User: The target is a Vibrio response regulator, possibly just one domain of it: MKDLRNIDPIMYKLLIENEMNGFSVTELRDASLVLDGVTADIDQARRKIYRQILKLLGEGFLTFTGKGRSKRYYATDEMKALAIKIKVRQDPNKNSNSSKQLLNYSMLKNEQGHTKDELQVVLGEIDEFKSLIERFPSLSKYLQPQLSKARIQSAKLQGKINALSITLREIDLEGRVS

The starting design is a 70-residue minibinder: MSLLQIFIIIFDTLIYLYENVEDDELEQEIMRMMMIVYKESREYYRYLLENGVKLEEDEEAAEELEEDEN

The two are predicted to dock like this:
Amino acid sequence: MKDLRNIDPIMYKLLIENEMNGFSVTELRDASLVLDGVTADIDQARRKIYRQILKLLGEGFLTFTGKGRSKRYYATDEMKALAIKIKVRQDPNKNSNSSKQLLNYSMLKNEQGHTKDELQVVLGEIDEFKSLIERFPSLSKYLQPQLSKARIQSAKLQGKINALSITLREIDLEGRVS
Amino acid sequence: MSLLQIFIIIFDTLIYLYENVEDDELEQEIMRMMMIVYKESREYYRYLLENGVKLEEDEEAAEELEEDEN
């Protein structure tokens, strides 16, 4: 049975110290890039993250639910037990709260940015569908369902952005204005 | 194109397939292939280092494989 001492230092920070759980590949990659400014290529970062996930799955430290891009990865009981042993040997007040707050803020801000970018794409689609319907009224029957789907998606994305804004504001207020 | 670069391209292709497969058995096989391709690329990289082969065209690929610990 392998222990967690051979874990990649960035994965240790994310999964053990900051207790990330229930994450997608994209979420883990983005968090790793916040901590590691050395990797500039987003495709390289994605490959590195998949390699880390595969190692941890093979060692019995991660499990998952879902399919494809909807997969979410979870720490197993074995991983949680080893993490508790490691934390008991260290003073829990020494390193944890300020680093967790900064990482949580950075991760949520990045997620909000990605969601804003996605919203802009969907808004562009809405504008183009409206233009096509106006220019080609005979296609309206086929394009109206697509326009309706895009409008629903834009509302979902705006809702997510709003929830993240509220969350980020609460973290800011707790971190103090000073 | 070097063999190390070919391994990286294969791994990227397997990621794409993994993210788009719906069949559970095929998904598991793709995961197995990803692990094999990664292991083989690491072993080939170590072989090149042990035999003093210059990795000039492969510098980016070599750096990627060097960082991962087995």
């Amino acid at each position: 049975m392998k222990d967690l001492r051979n874990i990649d230092p960035i994965m240790y920070k994310l999964l053990i110290e900051n207790e990330m759980n229930g994450f997608s590949v994209t979420e883990l990659r983005d968090a790793s890039l916040v901590l590691d400014g050395v990797t500039a290529d987003i495709d390289q970062a994605r490959r590195k993250i998949y390699r880390q996930i595969l190692k941890l799955l093979g060692e019995g430290f991660l499990t998952f639910t879902g399919k494809g891009r909807s997969k979410r990865y979870y720490a197993t009981d074995e991983m949680k037990a080893l993490a508790i042993k490691i934390k008991v040997r260290q003073d829990p007040n020494k390193n944890s709260n300020s680093s967790k707050q900064l990482l949580n803020y950075s991760m949520l801000k990045n997620e909000q940015g990605h969601t804003k970018d996605e919203l802009q794409v969907v808004l562009g689609e809405i504008d183009e569908f409206k233009s096509l319907i106006e220019r080609f009224p005979s296609l309206s029957k086929y394009l109206q369902p697509q326009l309706s789907k895009a409008r629903i998606q834009s509302a979902k994305l705006q809702g997510k952005i709003n929830a993240l804004s509220i969350t980020l504001r609460e973290i800011d207020l707790e971190g103090r204005v000073s | 194109m070097s063999l190390l670069q070919i391994f990286i391209i294969i791994f990227d292709t397997l990621i794409y397939l993994y993210e788009n497969v719906e069949d559970d058995e095929l998904e598991q096989e793709i995961m197995r292939m990803m692990m094999i391709v990664y292991k083989e690329s690491r072993e080939y990289y170590r072989y090149l280092l042990e035999n003093g082969v210059k990795l000039e065209e492969d510098e980016e690929a070599a750096e990627e494989l060097e960082e991962d610990e087995n």

How does it sit?

Model: Three binder helices meet a basic patch of the target. The first lays I8, F11, I15 and Y18 along target R47, Y50, R51 and K71. The second brings M31, M34 and M35 against target L54. Acidic residues on all three pair with target arginines and lysines. All structures and binding changes here are computed, not measured.

User: We call the best design so far the template. Round one makes E19L and D24A. Binder E19 forms salt bridges with target R46 and R69 and hydrogen-bonds to target Y50, while binder D24 pairs with target K67. Does predicted binding go down?

Model: Yes, sharply, and the binder can no longer be placed reliably. Losing two acids that face basic residues is the likely cause, though their shares can't be separated.

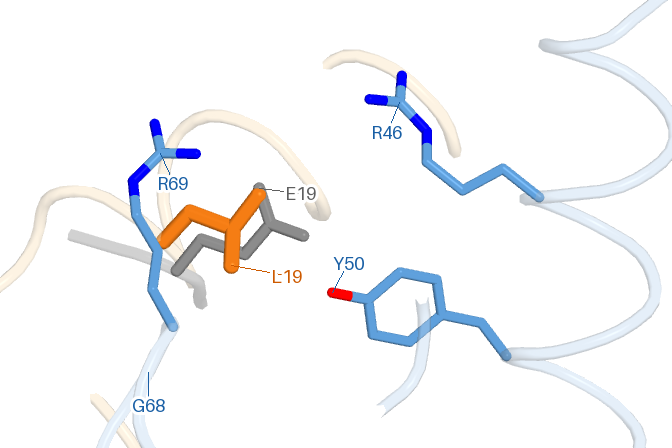
Binder E19L near target R46, Y50 and R69, with the old side chain gray, the new one orange and target residues blue. Each close-up shows one of several predicted models, with close polar atoms joined by dashes; the description keeps to bonds found in a majority of the models.

User: How is binding affected by E19W alone, replacing that same glutamate?

Model: Very negatively, the prediction says. Tryptophan rests against target R46 and R69 and still hydrogen-bonds to Y50, but the salt bridges vanish. Bulk apparently can't replace charge here.

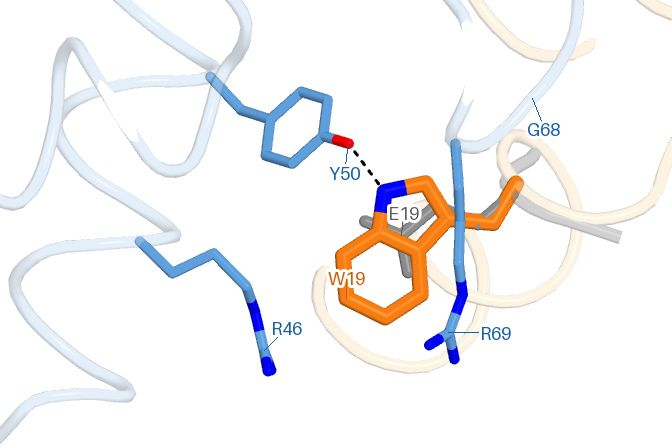
Binder E19W near target R46, Y50 and R69.

User: Binder F11 lies against target R47, Y50 and R51, and binder Y18 against target Y50 and K71. Would F11H with Y18W be a step backward?

Model: Yes, modelled binding worsens greatly. H11 loses target Y50, while W18 adds contact with target F64 and hydrogen bonds to Y73 and the K71 backbone. The smaller, more polar histidine is a suspect, but this pair alone can't settle it.

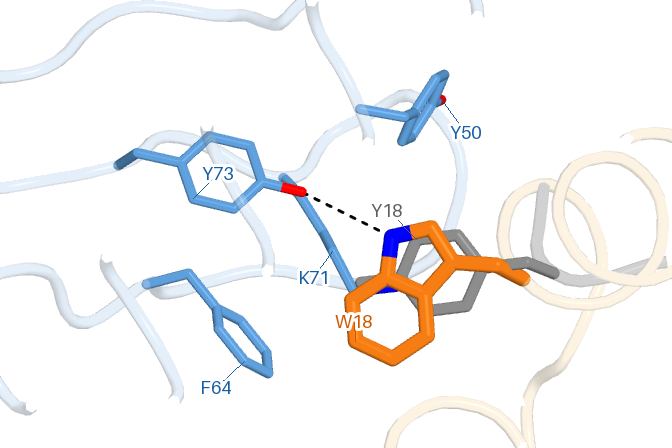
Binder Y18W near target Y50, F64, K71 and Y73.

User: Binder I15 nestles against target R47 and Y50. After I15Y, does binding drop?

Model: Yes, it is predicted to drop steeply, with no trustworthy pose to inspect. Tyrosine may simply be too large for that space.

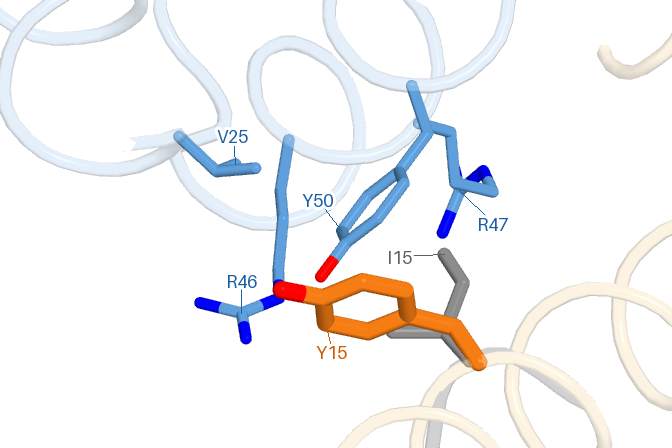
Binder I15Y, laid onto the earlier design's pose, near target R46, R47 and Y50.

User: Binder E67 and D68 form salt bridges with target K48 and R51, respectively. What do E67S and D68L do to binding?

Model: They improve it in the prediction, and both enter the template. S67 only grazes target K48 and Q52, while L68 leans on R51. Elsewhere, binder F11 reaches target L54, and binder Y18 and E27 gain hydrogen bonds to target K71 and the G68 backbone. Leucine may suit the hydrocarbon stretch of arginine, but neither mutation can be credited alone.

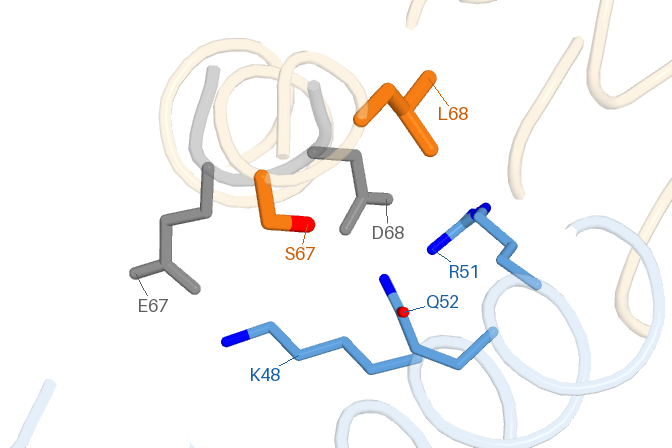
Binder D68L and E67S near target K48, R51 and Q52.

User: Binder F11 now touches target R47, Y50, R51 and L54, and binder E22 has a backbone hydrogen bond with target K67. Would F11Y with E22K set us back?

Model: Yes, expected binding worsens. Y11 hydrogen-bonds to the target's R51 backbone but loses Y50 and L54. K22 keeps the backbone bond, yet puts positive charge near target K67. Either change could be responsible.

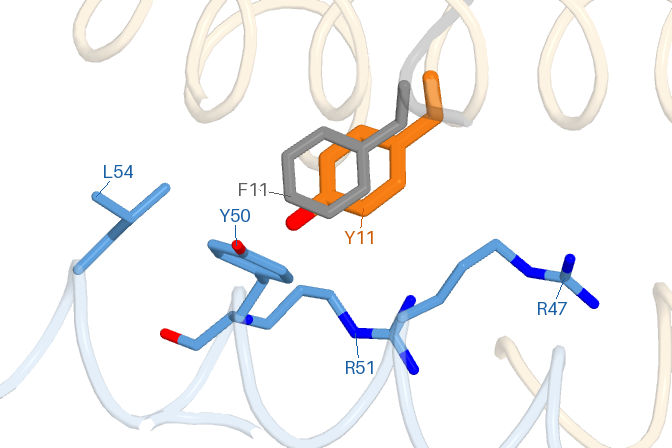
Binder F11Y near target R47, Y50, R51 and L54.

User: Binder E27 pairs with target K67 and K71 and bonds to the G68 backbone, and binder L68 rests on target R51. After E27Q and L68D, does binding fall?

Model: Yes, computed binding falls. Q27 merely touches target K67, its salt bridges and hydrogen bond gone. D68 regains its salt bridge with target R51, which apparently doesn't make up for losing the glutamate, the leucine or both.

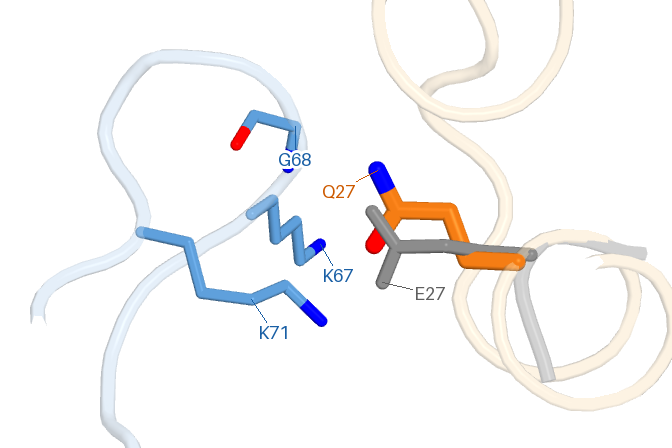
Binder E27Q near target K67, G68 and K71.

User: Back to binder E19, between target R46, Y50 and R69. How does the mutation E19D affect binding?

Model: It is predicted to hurt badly. Aspartate keeps the links to target R46 and Y50, but loses the packing on Y50 and R69, and only a backbone hydrogen bond replaces the R69 salt bridge. Being one carbon shorter seems to matter, so this position probably needs reach as well as charge.

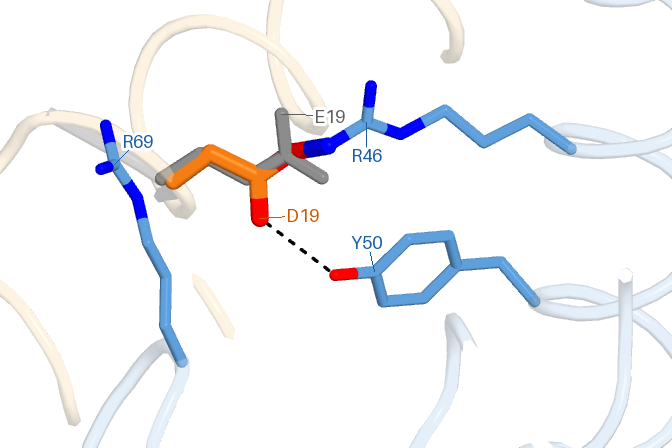
Binder E19D near target R46, Y50 and R69, with the old binder laid onto the new pose.

User: Binder Y38 lies against target R51 and K55. Would Y38Q be a step backward?

Model: No, a predicted step forward, and it joins the template. Glutamine still rests on target R51 and now hydrogen-bonds to both its side chain and backbone. Binder E60 and E63 also gain contacts with target Q44. A flexible amide probably matches these polar groups better than the ring does.

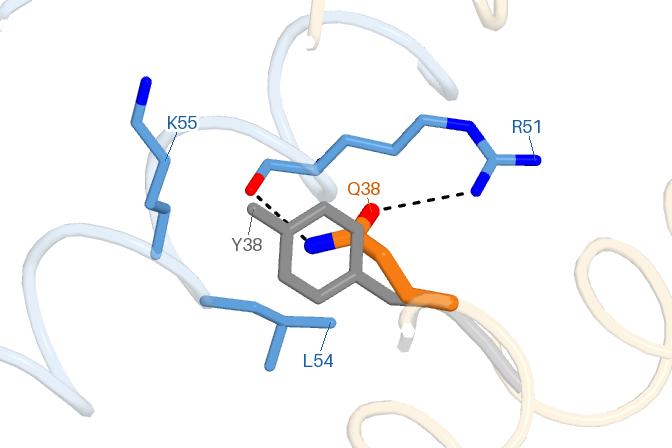
Binder Y38Q near target R51, L54 and K55.

User: Binder E64 lies against target R47, K48 and R51, with salt bridges to both arginines. Binder E22 still has its backbone bond with target K67. After E22Q and E64Q, does binding go down?

Model: Yes, in the model it does. Q22 hardly reaches target K67. Q64 hydrogen-bonds to target R51 and the backbones of Q44 and K48, but forms no salt bridges, and binder I8 and F11 lose target R47. The missing charges may explain it.

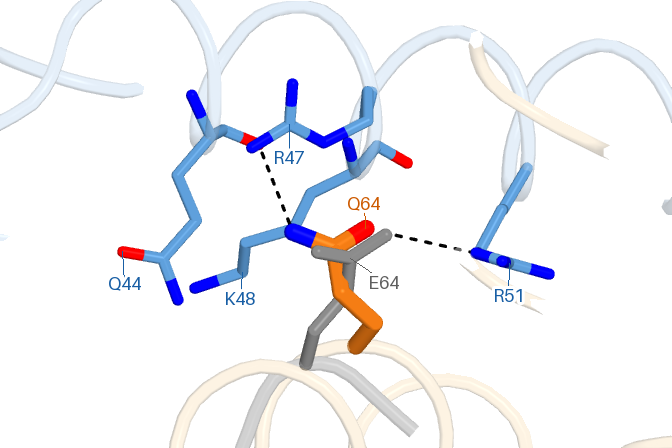
Binder E64Q near target Q44, R47, K48 and R51.

User: How is binding affected by E64Q alone, at that same arginine pair?

Model: The predicted loss is large. Q64 touches target R47 and K48 and hydrogen-bonds to R51, and again binder I8 and F11 lose R47. The glutamate may hold that arginine where the first helix can pack against it. The contacts don't explain why the double mutation fares less badly.

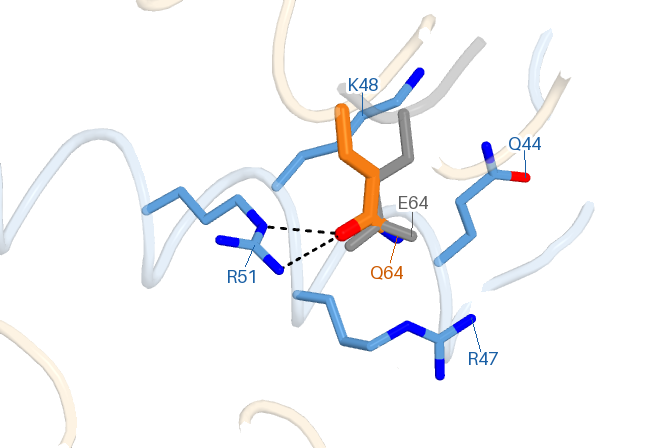
Binder E64Q on its own, near target Q44, R47, K48 and R51.

User: Would F11M, replacing the ring among target R47, Y50, R51 and L54, be a step backward?

Model: Yes, a big one by the computation. Methionine keeps target R51 and L54 but loses R47 and Y50. Histidine and tyrosine lose Y50 too, which suggests that this site wants a broad, wholly nonpolar ring.

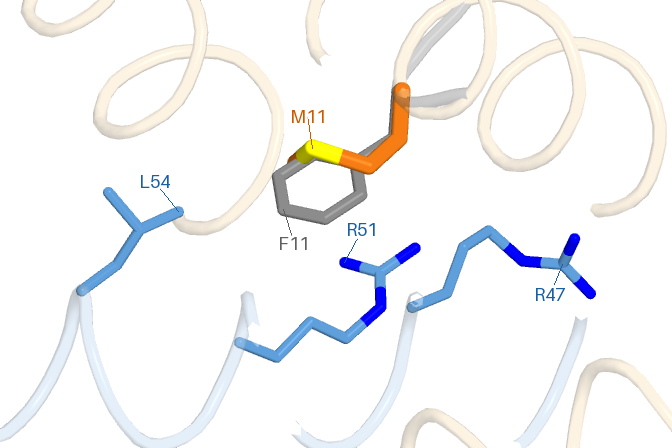
Binder F11M near target R47, R51 and L54, with the old binder laid onto the new pose.

User: Binder M35 sits against target L54, and binder E64 bridges target R47 and R51. After M35N and E64Y, does binding decline?

Model: Yes, predicted binding declines heavily. N35 scarcely meets target L54, and Y64 only brushes R51. Binder E63 picks up a salt bridge with that arginine, but the design gives up both hydrophobic packing and a well-placed charge, and either could be costly.

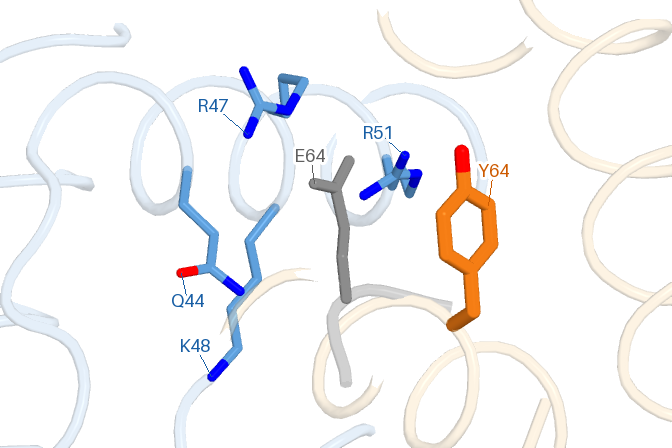
Binder E64Y near target Q44, R47, K48 and R51.

User: Binder Y18 rests on target Y50 and K71. What does Y18W alone do to binding?

Model: Not much, as predicted, so the template stays. Tryptophan again adds target F64 and hydrogen bonds to Y73 and K71, but binder F11 loses target Y50 and binder E22 loses its bond with target K67. Gains and losses may cancel. This points toward F11H as the trouble in round three, although the template differs.

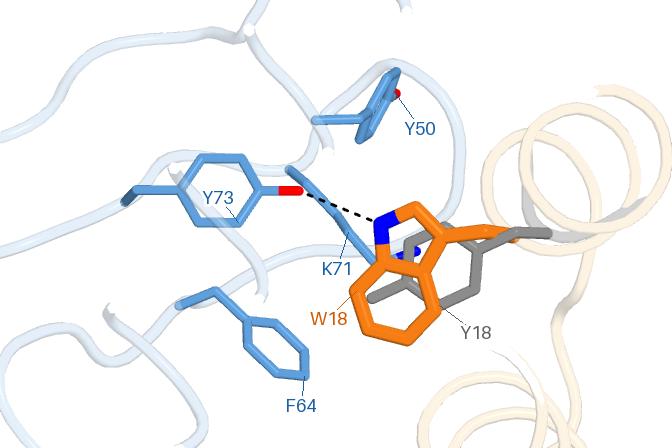
Binder Y18W on its own, near target Y50, F64, K71 and Y73.

User: Binder I8 touches target R47, one of the two arginines paired with binder E64. Would I8L with E64Y set us back?

Model: Yes, expected binding is far weaker. L8 still touches target R47, whereas Y64 only leans on R51, and binder Q38 loses a hydrogen bond to that arginine. The lost salt bridges are the likelier cause, though I8L isn't tested alone.

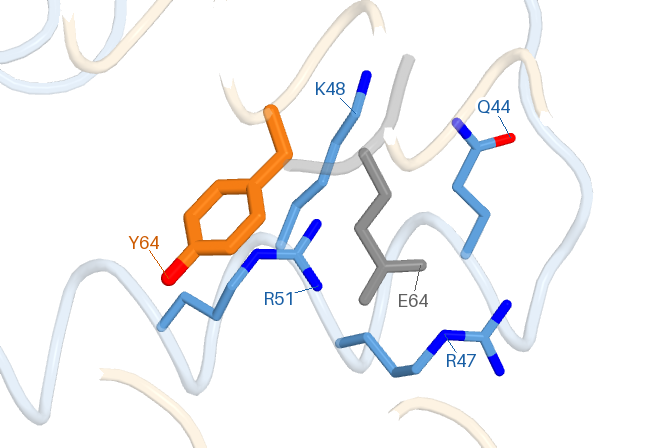
Binder E64Y, from the variant with I8L, near target Q44, R47, K48 and R51.

User: Binder Q38 bonds to the side chain and backbone of target R51, which binder E64 bridges along with target R47. After Q38N and E64D, does binding go down?

Model: Yes, modelled binding goes down. N38 keeps only the side-chain hydrogen bond to target R51. D64 retains both salt bridges, but packs against target Q44 instead of R47, K48 and R51. Both residues keep their chemistry while getting shorter, so reach probably matters at one or both positions.

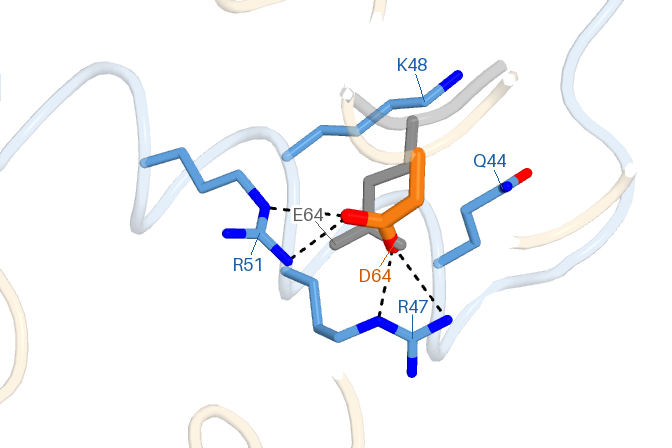
Binder E64D near target Q44, R47, K48 and R51.

User: Which design comes out best overall?

Model: The template carrying Y38Q, E67S and D68L. It has a confidently modelled interface and is predicted to bind far better than the start: MSLLQIFIIIFDTLIYLYENVEDDELEQEIMRMMMIVQKESREYYRYLLENGVKLEEDEEAAEELESLEN

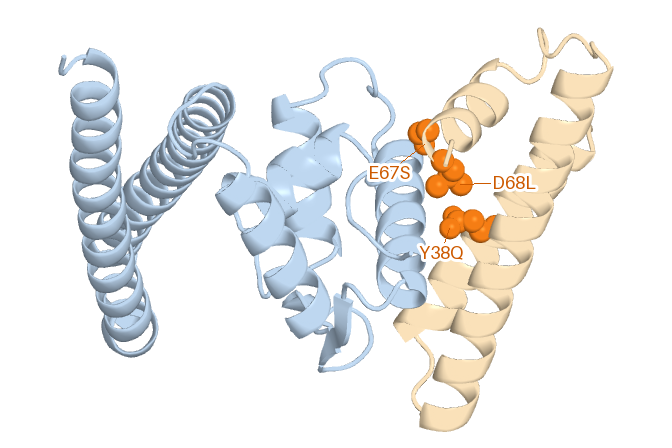
The whole final complex, with the target pale blue, the binder pale orange and side chains that differ from the start as orange spheres.

User: So what does this target want from a binder?

Model: The predictions favor a nonpolar center ringed by well-placed acids. In the center, they prefer binder F11 and I15 against target R47 and Y50, with M34 and M35 covering target L54. Binder position 18 accepts tyrosine or tryptophan.

Around that, they favor binder E19 by target R46 and Y50, E64 across target R47 and R51, and Q38 hydrogen-bonding to target R51. Binder D24 and E27, facing the target's K67 and K71 loop, look worth keeping, though each is only changed in a pair. Not every salt bridge seems needed, since serine and leucine together do better than acids at binder positions 67 and 68.

The predictions argue against neutralizing binder E19 or E64, shortening E19, putting a bulky ring at position 15, and replacing F11 with something slimmer or more polar.